# What an arginine-rich BON domain asks of an antibody

The target is a BON domain-containing protein from Micrococcales, and the sequence shown may be only one domain of it. The binder is an antibody Fv, a heavy and a light variable domain. Residues marked H: or L: belong to the binder's heavy or light chain, and unmarked residues belong to the target. Numbering simply counts along each chain, so it won't match standard antibody schemes.

Target sequence: MADLEQARAAKERLRMTLKGRSDVRGIGIARAADGYQLQVNMSRDPGSDLPGAVDGVDVRVRVVGAIRASA

Starting design: VH: EVQLVESGGDLVKPGGSLKLSCAASGFKFDMYAMSWVRQTPDKRLEWVATIDDFLGFPYYPDTVKGRFTISRDNAKNTLYLQMSSLKSEDTAMYYCTRLDELGFSFGHGMDYWGQGTSVTVSS VL: NIMMTQSPSSLAVSAGEKVTMNCKSSQSLYDSYNNDNYLAWYQQKPGQSPKLLIYWASTRESGVPDRFTGSGSGTDFTLTISSVQTEDLAVYYCHQVDPDSPWTFGGGTKLEIK

Backbone model:
Amino acid sequence: MADLEQARAAKERLRMTLKGRSDVRGIGIARAADGYQLQVNMSRDPGSDLPGAVDGVDVRVRVVGAIRASA
Amino acid sequence: EVQLVESGGDLVKPGGSLKLSCAASGFKFDMYAMSWVRQTPDKRLEWVATIDDFLGFPYYPDTVKGRFTISRDNAKNTLYLQMSSLKSEDTAMYYCTRLDELGFSFGHGMDYWGQGTSVTVSS
Amino acid sequence: NIMMTQSPSSLAVSAGEKVTMNCKSSQSLYDSYNNDNYLAWYQQKPGQSPKLLIYWASTRESGVPDRFTGSGSGTDFTLTISSVQTEDLAVYYCHQVDPDSPWTFGGGTKLEIK
Repeated sequence: MADLEQARAAKERLRMTLKGRSDVRGIGIARAADGYQLQVNMSRDPGSDLPGAVDGVDVRVRVVGAIRASA
Repeated sequence: EVQLVESGGDLVKPGGSLKLSCAASGFKFDMYAMSWVRQTPDKRLEWVATIDDFLGFPYYPDTVKGRFTISRDNAKNTLYLQMSSLKSEDTAMYYCTRLDELGFSFGHGMDYWGQGTSVTVSS
Repeated sequence: NIMMTQSPSSLAVSAGEKVTMNCKSSQSLYDSYNNDNYLAWYQQKPGQSPKLLIYWASTRESGVPDRFTGSGSGTDFTLTISSVQTEDLAVYYCHQVDPDSPWTFGGGTKLEIK
């Protein structure tokens, strides 16, 4: 399982991969059973467009509402 | 060392405008979501606005939506809050805050707070 | 909006005593997707800005002494200070950080040292 340093590095790479996507609402680090994983909050279900892992860190997708979206 | 230094607080009349700034240092500013939180004279805390680190997406509660605009300049490591149509209930100490590196959307807290800048809205 | 209610509003104890304070939310803060409770605790000492103590209901922020313990789940949460020190004089706030709701804070619990 990924430690926090590994997750931070993977987050930076995932941010670059997802740059320009308007359906991404946030990219963050979430707790996993024995470490950390990445979580991408999306405005819609991306299907298979997102990688399942980055550098061995699992990537998990959550579709979120527009509860705090504005401007 | 992480530092957040707010400025721009002032005494303004109702209906007026004011722009707050927060100078950030000691961390990679563009990697963190940032927020404004205010503390009213009765010591209650209220969330005011958040801006994400990815697309600069702004988020507001209904109490300020349409009147306040959060923005950031990553080249200057500076967070802003443009306030307009100010009301007496906007009187507060305004804090610049950093969201935990784990991400604002994942239920984390605000791990660093500035010293605050005071805004008074009075006739 | 999720209402956050803290109790008591204030209390005073002697140094070395155990303190428990409560925070209740009007809706569950448990997120089954991540198996986390989206609740943070802050300490604000006189004349200072708030400082993060606890997030995810029970995880201590780095540098926070072991005497501070967060617990609870769903709608009922507690902050416990196992042996109060004089420097713990502060107002303590809970804060719901649900990603799907506007964030709200509790009204605070003022801790005084006799």

The site is strongly basic. One helix presents R8, K11, E12, R15 and L18. A strand runs from R25 to R31, with Q39 and N41 close by. R60 and R62 lie on another strand, and R68 to S70 on a second helix. In the starting model, the heavy chain covers the first helix and the strand beside it, while the light chain sits mostly over R31, R60 and R62.

The structures and the changes in binding are all computed by a model that scores predicted interfaces; nothing here is measured.

## Trial 1: H:H108Y + L:P102S

What happens when a CDR-H3 histidine becomes tyrosine and a CDR-L3 proline becomes serine?

Prediction: the modelled interface is essentially unchanged, so the starting design stays the best design so far. H:H108 only grazes I29, whereas H:Y108 hydrogen-bonds to that residue's backbone through its side chain. L:P102 and L:S102 both have only marginal contact. The new polar contact is apparently worth little here.

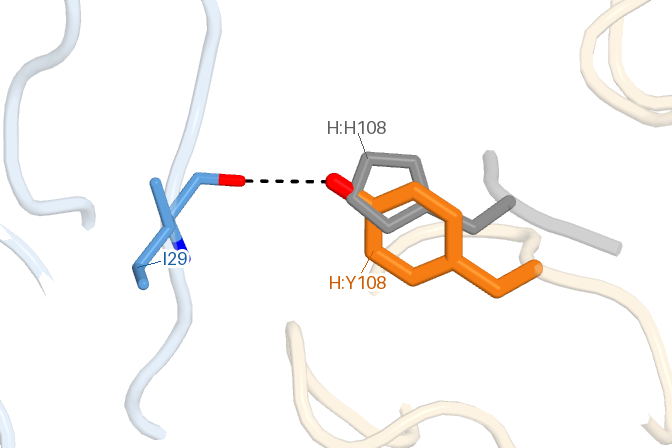
Close-up of H:H108Y near target I29, with the old side chain in gray, the new one in orange and the target in blue. These views use one predicted model apiece and draw its polar contacts as dashes; the text goes by what most predictions agree on, which may be fewer bonds.

## Trial 2: L:Y33F + L:P99I

Can the light chain lose a hydroxyl in CDR-L1 and swap a proline for isoleucine in CDR-L3?

Prediction: the pair improves the modelled interface, and both substitutions are carried forward. L:F33 still packs on Q39, R60 and R62 but gives up the tyrosine's hydrogen bond to the backbone of V61. L:P99 made a backbone hydrogen bond to R68; L:I99 instead packs on R62 and V64. Greasy contact with V64 may help, though the trial does not separate the two changes.

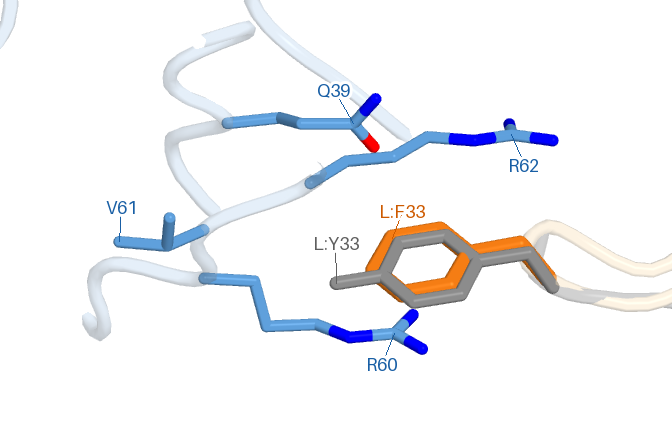
Close-up of L:Y33F with target residues Q39, R60, V61 and R62.

## Trial 3: H:L55N + H:F57Y + H:D100S + L:S101I

How does the best design so far respond to two more polar residues in CDR-H2, a serine in CDR-H3 and an isoleucine in CDR-L3?

Prediction: the set is advantageous, and all four substitutions are kept. H:L55 packed on S22, while the side chain of H:N55 hydrogen-bonds to the backbones of R21 and V24. H:Y57 packs on R25 as H:F57 did, now joined by H:D52. Positions H:100 and L:101 have no steady contact. An amide suits exposed backbone better than leucine does, which may contribute, but the credit belongs to the group.

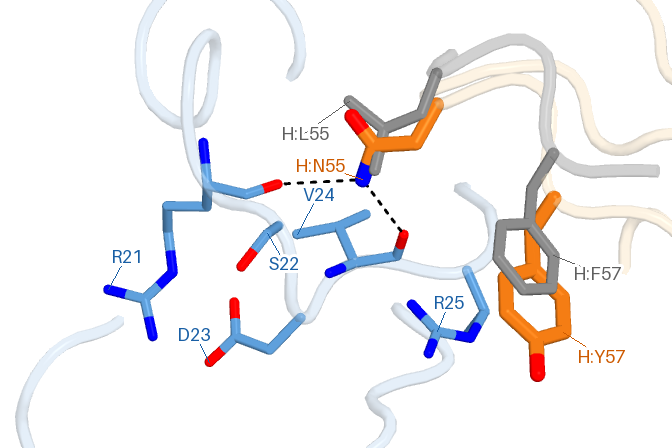
Close-up of H:L55N and H:F57Y with target residues R21, S22, D23, V24 and R25.

## Trial 4: H:D52Q + H:F106L

Would a neutral glutamine in CDR-H2 and a smaller hydrophobic residue in CDR-H3 serve better?

Prediction: binding is impaired, and the best design so far stands. H:D52 packs on R25; the side chain of H:Q52 hydrogen-bonds to that residue's backbone instead. H:L106 packs on G28, I29, A30 and Q39, far more than H:F106 touched. These gains don't rescue the pair, perhaps because an acid beside an arginine has been lost.

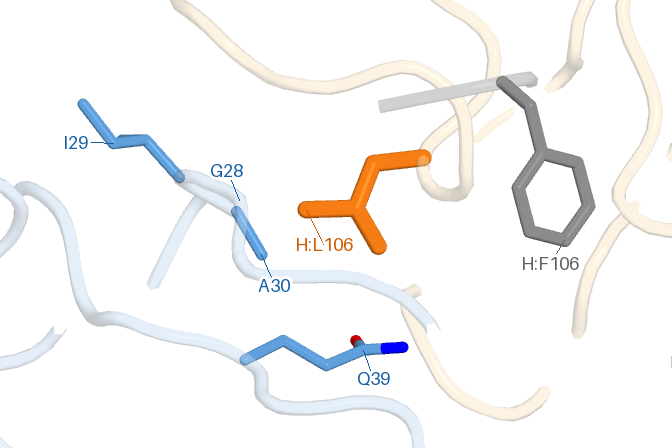
Close-up of H:F106L with target residues G28, I29, A30 and Q39, the old binder laid onto the new pose.

## Trial 5: H:D53N + H:Y57S

What if CDR-H2 loses a charge at one position and an aromatic ring at another?

Prediction: the calculation disfavors the pair, which is dropped. H:D53 forms a salt bridge with R15; H:N53 keeps only the backbone hydrogen bond. H:D30 picks up a salt bridge with R15, but H:S57 no longer reaches R25, and H:D52 lets go of it too. Asparagine carries no charge and serine is small, so both losses plausibly matter.

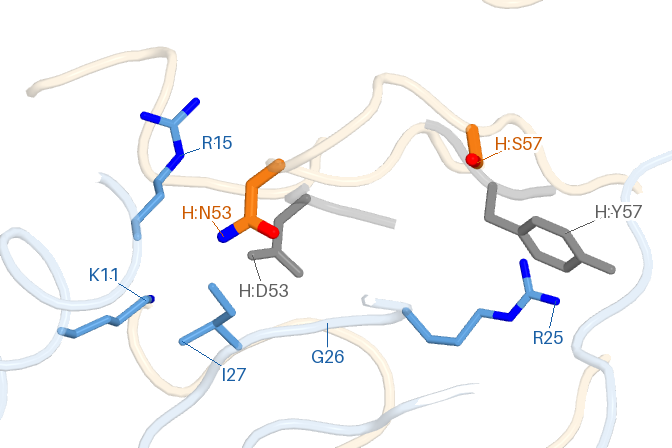
Close-up of H:D53N and H:Y57S with target residues K11, R15, R25, G26 and I27.

## Trial 6: H:D52W + H:Y57W

Could two tryptophans in CDR-H2 make more of R25?

Prediction: the modelled interface deteriorates, so neither is adopted. H:W57 packs on R25 as the tyrosine did, but H:W52 only skims it. Nearby, H:D53 loses its backbone hydrogen bond to R15, and H:N55 loses its bond to the backbone of R21. One likely factor is that tryptophan brings bulk without the aspartate's charge.

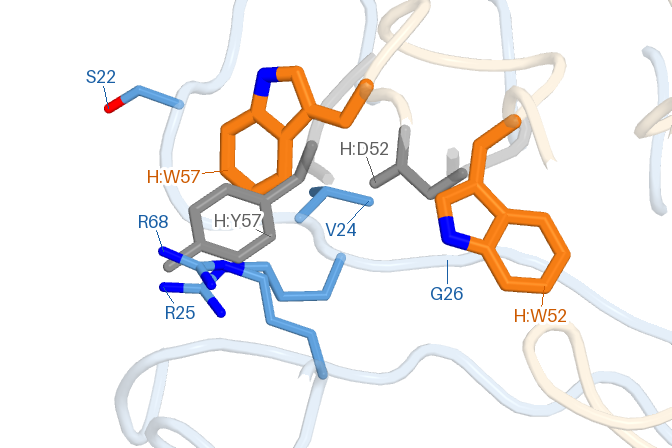
Close-up of H:D52W and H:Y57W with target residues S22, V24, R25, G26 and R68.

## Trial 7: H:F54M + H:E101P + L:F33P + L:I99V

How much change can four contact positions, two on each chain, absorb at once?

Prediction: the combination is severely damaging and is rejected. H:M54 retains the phenylalanine's packing on R15, L18, V24 and I27. Elsewhere, H:P101 loses the glutamate's salt bridge with R8, L:P33 keeps only R60, and L:V99 loses R62 and V64. The binding pose also moves. Removing an acid from a basic patch probably hurts, but the shares can't be divided.

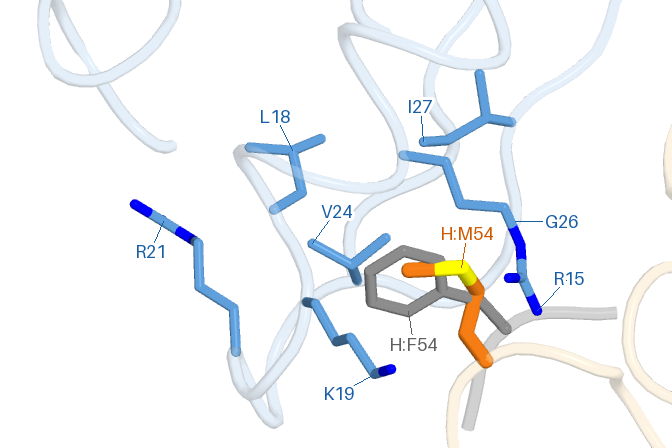
Close-up of H:F54M with target residues R15, L18, K19, R21, V24, G26 and I27.

## Trial 8: H:D53F + H:F104L + L:F33M + L:D36G

Can hydrophobic contact replace charge in CDR-H2 while three other loop positions change?

Prediction: this set diminishes binding, and the best design so far is retained. H:F53 packs on K11, R15 and I27 but has no salt bridge with R15, although H:D30 gains one. H:L104 loses Q39, L:M33 loses Q39 as well, and L:G36 gives up the aspartate's salt bridge with R31. Two lost acids facing arginines are a reasonable suspect.

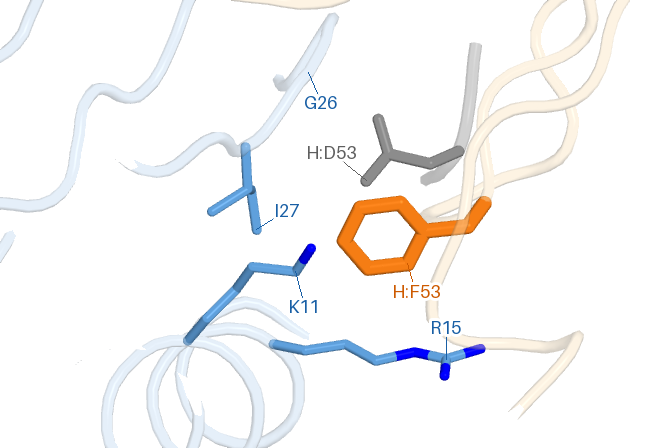
Close-up of H:D53F with target residues K11, R15, G26 and I27.

## Trial 9: H:L102S + H:S105I + H:F106L + L:Y38H

Does redistributing the hydrophobic residues of CDR-H3, with a histidine in CDR-L1, help?

Prediction: the calculation marks it as worse, and nothing carries over. H:I105 and H:L106 gain wide packing along G26 to A30, Q39 and N41. In exchange, H:S102 loses the leucine's packing on L4 and I29, hydrogen-bonding to the backbone of I29 instead. L:Y38 had little contact to lose. The pose moves, and backbone pairing between H:E101 and I29 disappears, so more packing does not mean a better predicted interface.

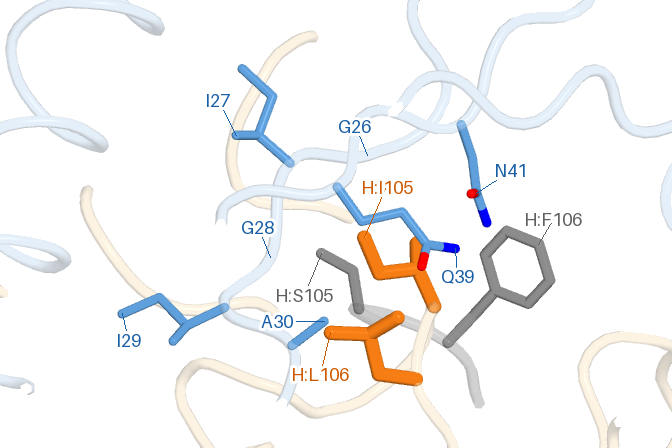
Close-up of H:S105I and H:F106L with target residues G26, I27, G28, I29, A30, Q39 and N41.

## Trial 10: H:F54L + H:Y59N

Is leucine an adequate stand-in for phenylalanine in CDR-H2, alongside an asparagine nearby?

Prediction: the pair is damaging and is set aside. H:L54 packs on R15, V24 and I27 but loses L18. H:N59 gains a side-chain hydrogen bond to the backbone of S70. The pose shifts, and both H:D52 and H:Y57 lose R25. Leucine's smaller, non-aromatic side chain may fill the site less well.

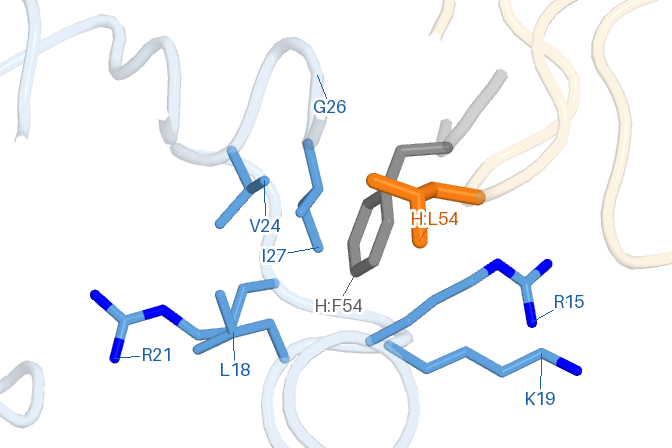
Close-up of H:F54L with target residues R15, L18, K19, R21, V24, G26 and I27.

## Trial 11: H:Y59N + H:F106E

With the same asparagine in CDR-H2, does an acid in CDR-H3 do any better?

Prediction: binding is again impaired, and both substitutions are discarded. H:Y59 and H:F106 had only light contact, and their replacements have no more. The visible losses are indirect: H:D52 no longer packs on R25, and H:E101 loses its backbone pairing with I29. The contacts don't show why these substitutions would cause that.

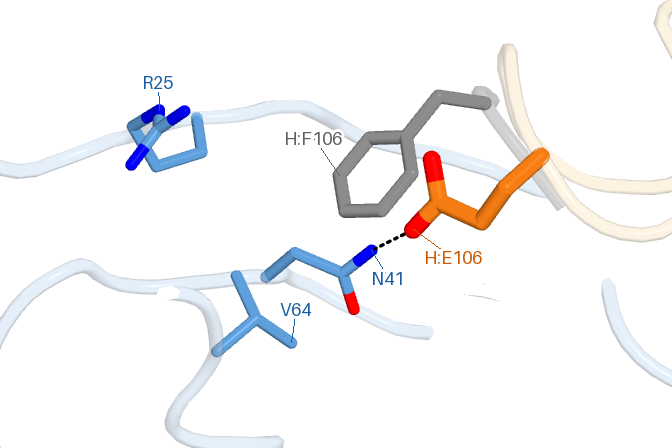
Close-up of H:F106E with target residues R25, N41 and V64.

## Trial 12: H:E101F + L:N34D

What if the heavy chain gives up an acid and the light chain gains one?

Prediction: the exchange is strongly disfavored, and the best design so far is unchanged. L:D34 forms new salt bridges with R60 and R62, replacing the asparagine's hydrogen bond to Q39. H:F101 still packs on R8 but cannot form the glutamate's salt bridge with it. Backbone pairing between H:G103 and I29 is lost too. The charge at H:101 may be hard to replace from elsewhere.

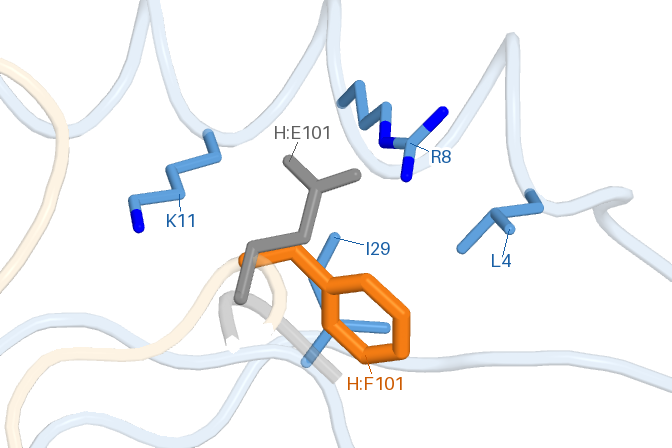
Close-up of H:E101F with target residues L4, R8, K11 and I29.

## Trial 13: H:F54Y + H:E101N

Would a hydroxyl on the CDR-H2 ring and an amide in CDR-H3 be accepted?

Prediction: the modelled interface suffers, and the pair is not kept. H:Y54 swaps its packing on L18 for a side-chain hydrogen bond to that residue's backbone. H:N101 loses the salt bridge with R8 and has little contact left. H:N55 also drops its hydrogen bonds to R21 and V24. The missing negative charge at H:101 is a plausible contributor.

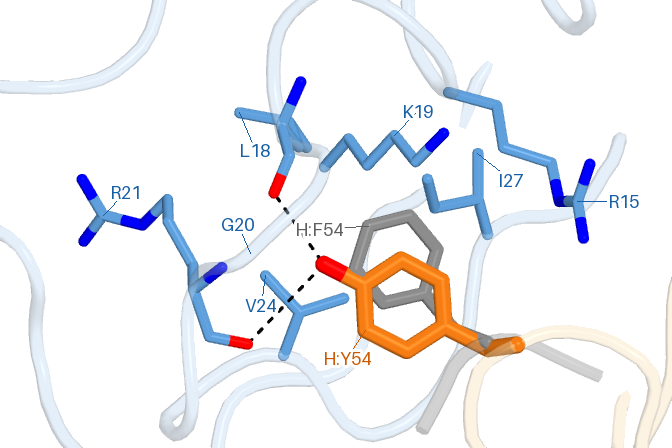
Close-up of H:F54Y with target residues R15, L18, K19, G20, R21, V24 and I27.

## Trial 14: H:D53N + H:N55S + H:Y57I + L:N34W

Can a large aromatic residue in CDR-L1 accompany three changes in CDR-H2?

Prediction: the set is heavily damaging and goes no further. L:W34 packs on A30, Q37, Q39 and R60, and H:I57 holds on to R25. But H:N53 lacks the salt bridge with R15, even as H:D30 gains one, and the shorter H:S55 loses steady hydrogen bonding to R21 and V24. Lost charge and reach in CDR-H2 may outweigh the added packing.

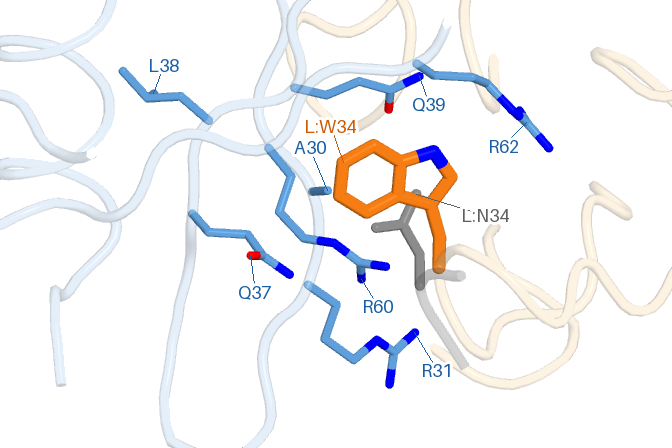
Close-up of L:N34W with target residues A30, R31, Q37, L38, Q39, R60 and R62.

## Trial 15: H:F54D + H:Y57E

Since the site is so basic, would two more acids in CDR-H2 pay off?

Prediction: they greatly weaken the modelled interface and are refused. H:D54 loses the phenylalanine's firm packing on R15, L18, V24 and I27, and H:E57 makes no steady contact with R25. The pose moves, and H:N55 loses its hydrogen bonds. A charged side chain is a poor match for L18, V24 and I27, which likely counts against H:D54.

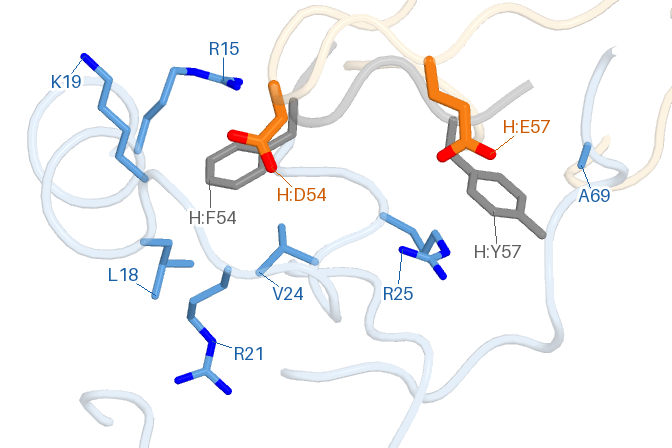
Close-up of H:F54D and H:Y57E with target residues R15, L18, K19, R21, V24, R25 and A69.

## Trial 16: H:F104G + H:H108G

What do two glycines do to CDR-H3?

Prediction: the pair is favored by the calculation, and both glycines enter the best design so far. H:F104 packed on Q39; H:G104 instead pairs backbone to backbone with I29 and makes backbone hydrogen bonds to Q39 and N41. H:E101 adds a salt bridge with K11. On the light chain, L:T59 loses R31 and L:I99 loses R62. Having no side chain may let H:104 sit closer to the strand. Position 108 has no steady contact before or after.

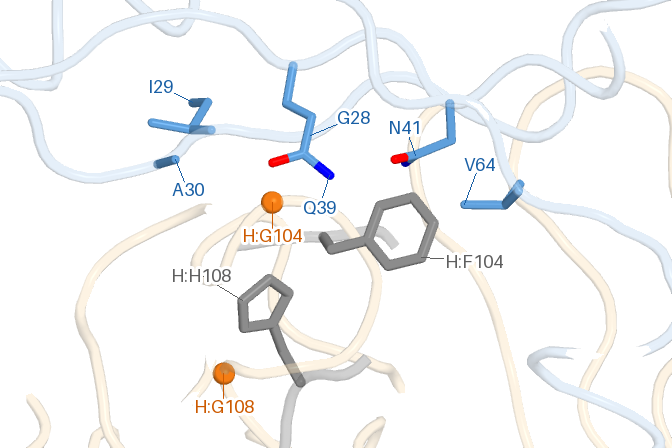
Close-up of H:F104G and H:H108G with target residues G28, I29, A30, Q39, N41 and V64.

## The final design

The design from trial 16 is the overall best, with a predicted interface far better than that of the start. It combines H:L55N + H:F57Y + H:D100S + H:F104G + H:H108G with L:Y33F + L:P99I + L:S101I.

Final design: VH: EVQLVESGGDLVKPGGSLKLSCAASGFKFDMYAMSWVRQTPDKRLEWVATIDDFNGYPYYPDTVKGRFTISRDNAKNTLYLQMSSLKSEDTAMYYCTRLSELGGSFGGGMDYWGQGTSVTVSS VL: NIMMTQSPSSLAVSAGEKVTMNCKSSQSLYDSFNNDNYLAWYQQKPGQSPKLLIYWASTRESGVPDRFTGSGSGTDFTLTISSVQTEDLAVYYCHQVDIDIPWTFGGGTKLEIK

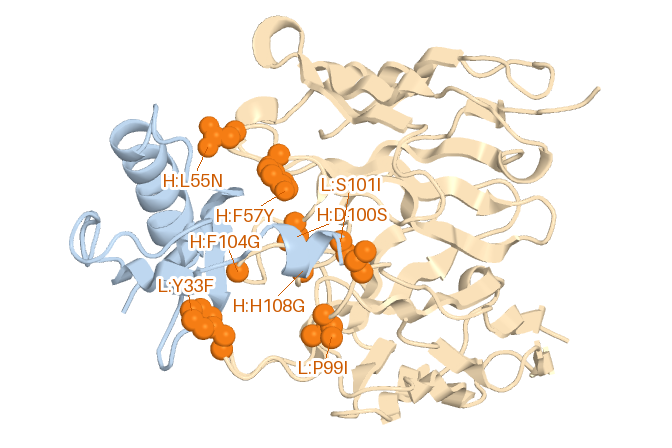
The whole final complex, with the target in pale blue, the binder in pale orange and the side chains that differ from the start as orange spheres.

## What this target wants from a binder

The predictions favor acids placed opposite particular basic residues: H:D53 at R15, H:E101 at R8 and K11, and L:D36 at R31. Every set that replaced one of them ranks lower, though always with other changes alongside. H:D52 beside R25 follows the same pattern. Acids are not useful everywhere, as H:F54D + H:Y57E suggests.

Between those charges, H:54 favors phenylalanine against R15, L18, V24 and I27. Leucine, methionine, tyrosine and aspartate all appear in losing sets, but methionine kept the contacts, so its own effect is unclear. H:57 seems to want an aromatic residue on R25; tyrosine came in with a winning set, while serine, glutamate, isoleucine and even tryptophan came with losing ones. H:N55 offers a polar side chain to the backbones of R21 and V24.

In CDR-H3, the predictions favor close backbone pairing with I29, and glycine at H:104 is compatible with it. Added bulk at H:105 and H:106 brought contacts but no predicted gain. On the light chain, phenylalanine at L:33 suits Q39, R60 and R62, while L:N34 is best left alone on present evidence.

The main things to avoid are trading a well-placed acid for hydrophobic surface, putting charge where L18, V24 and I27 want a ring, and judging a substitution by how much it touches. Because most substitutions were tested in groups, these are leanings to test one at a time, not rules.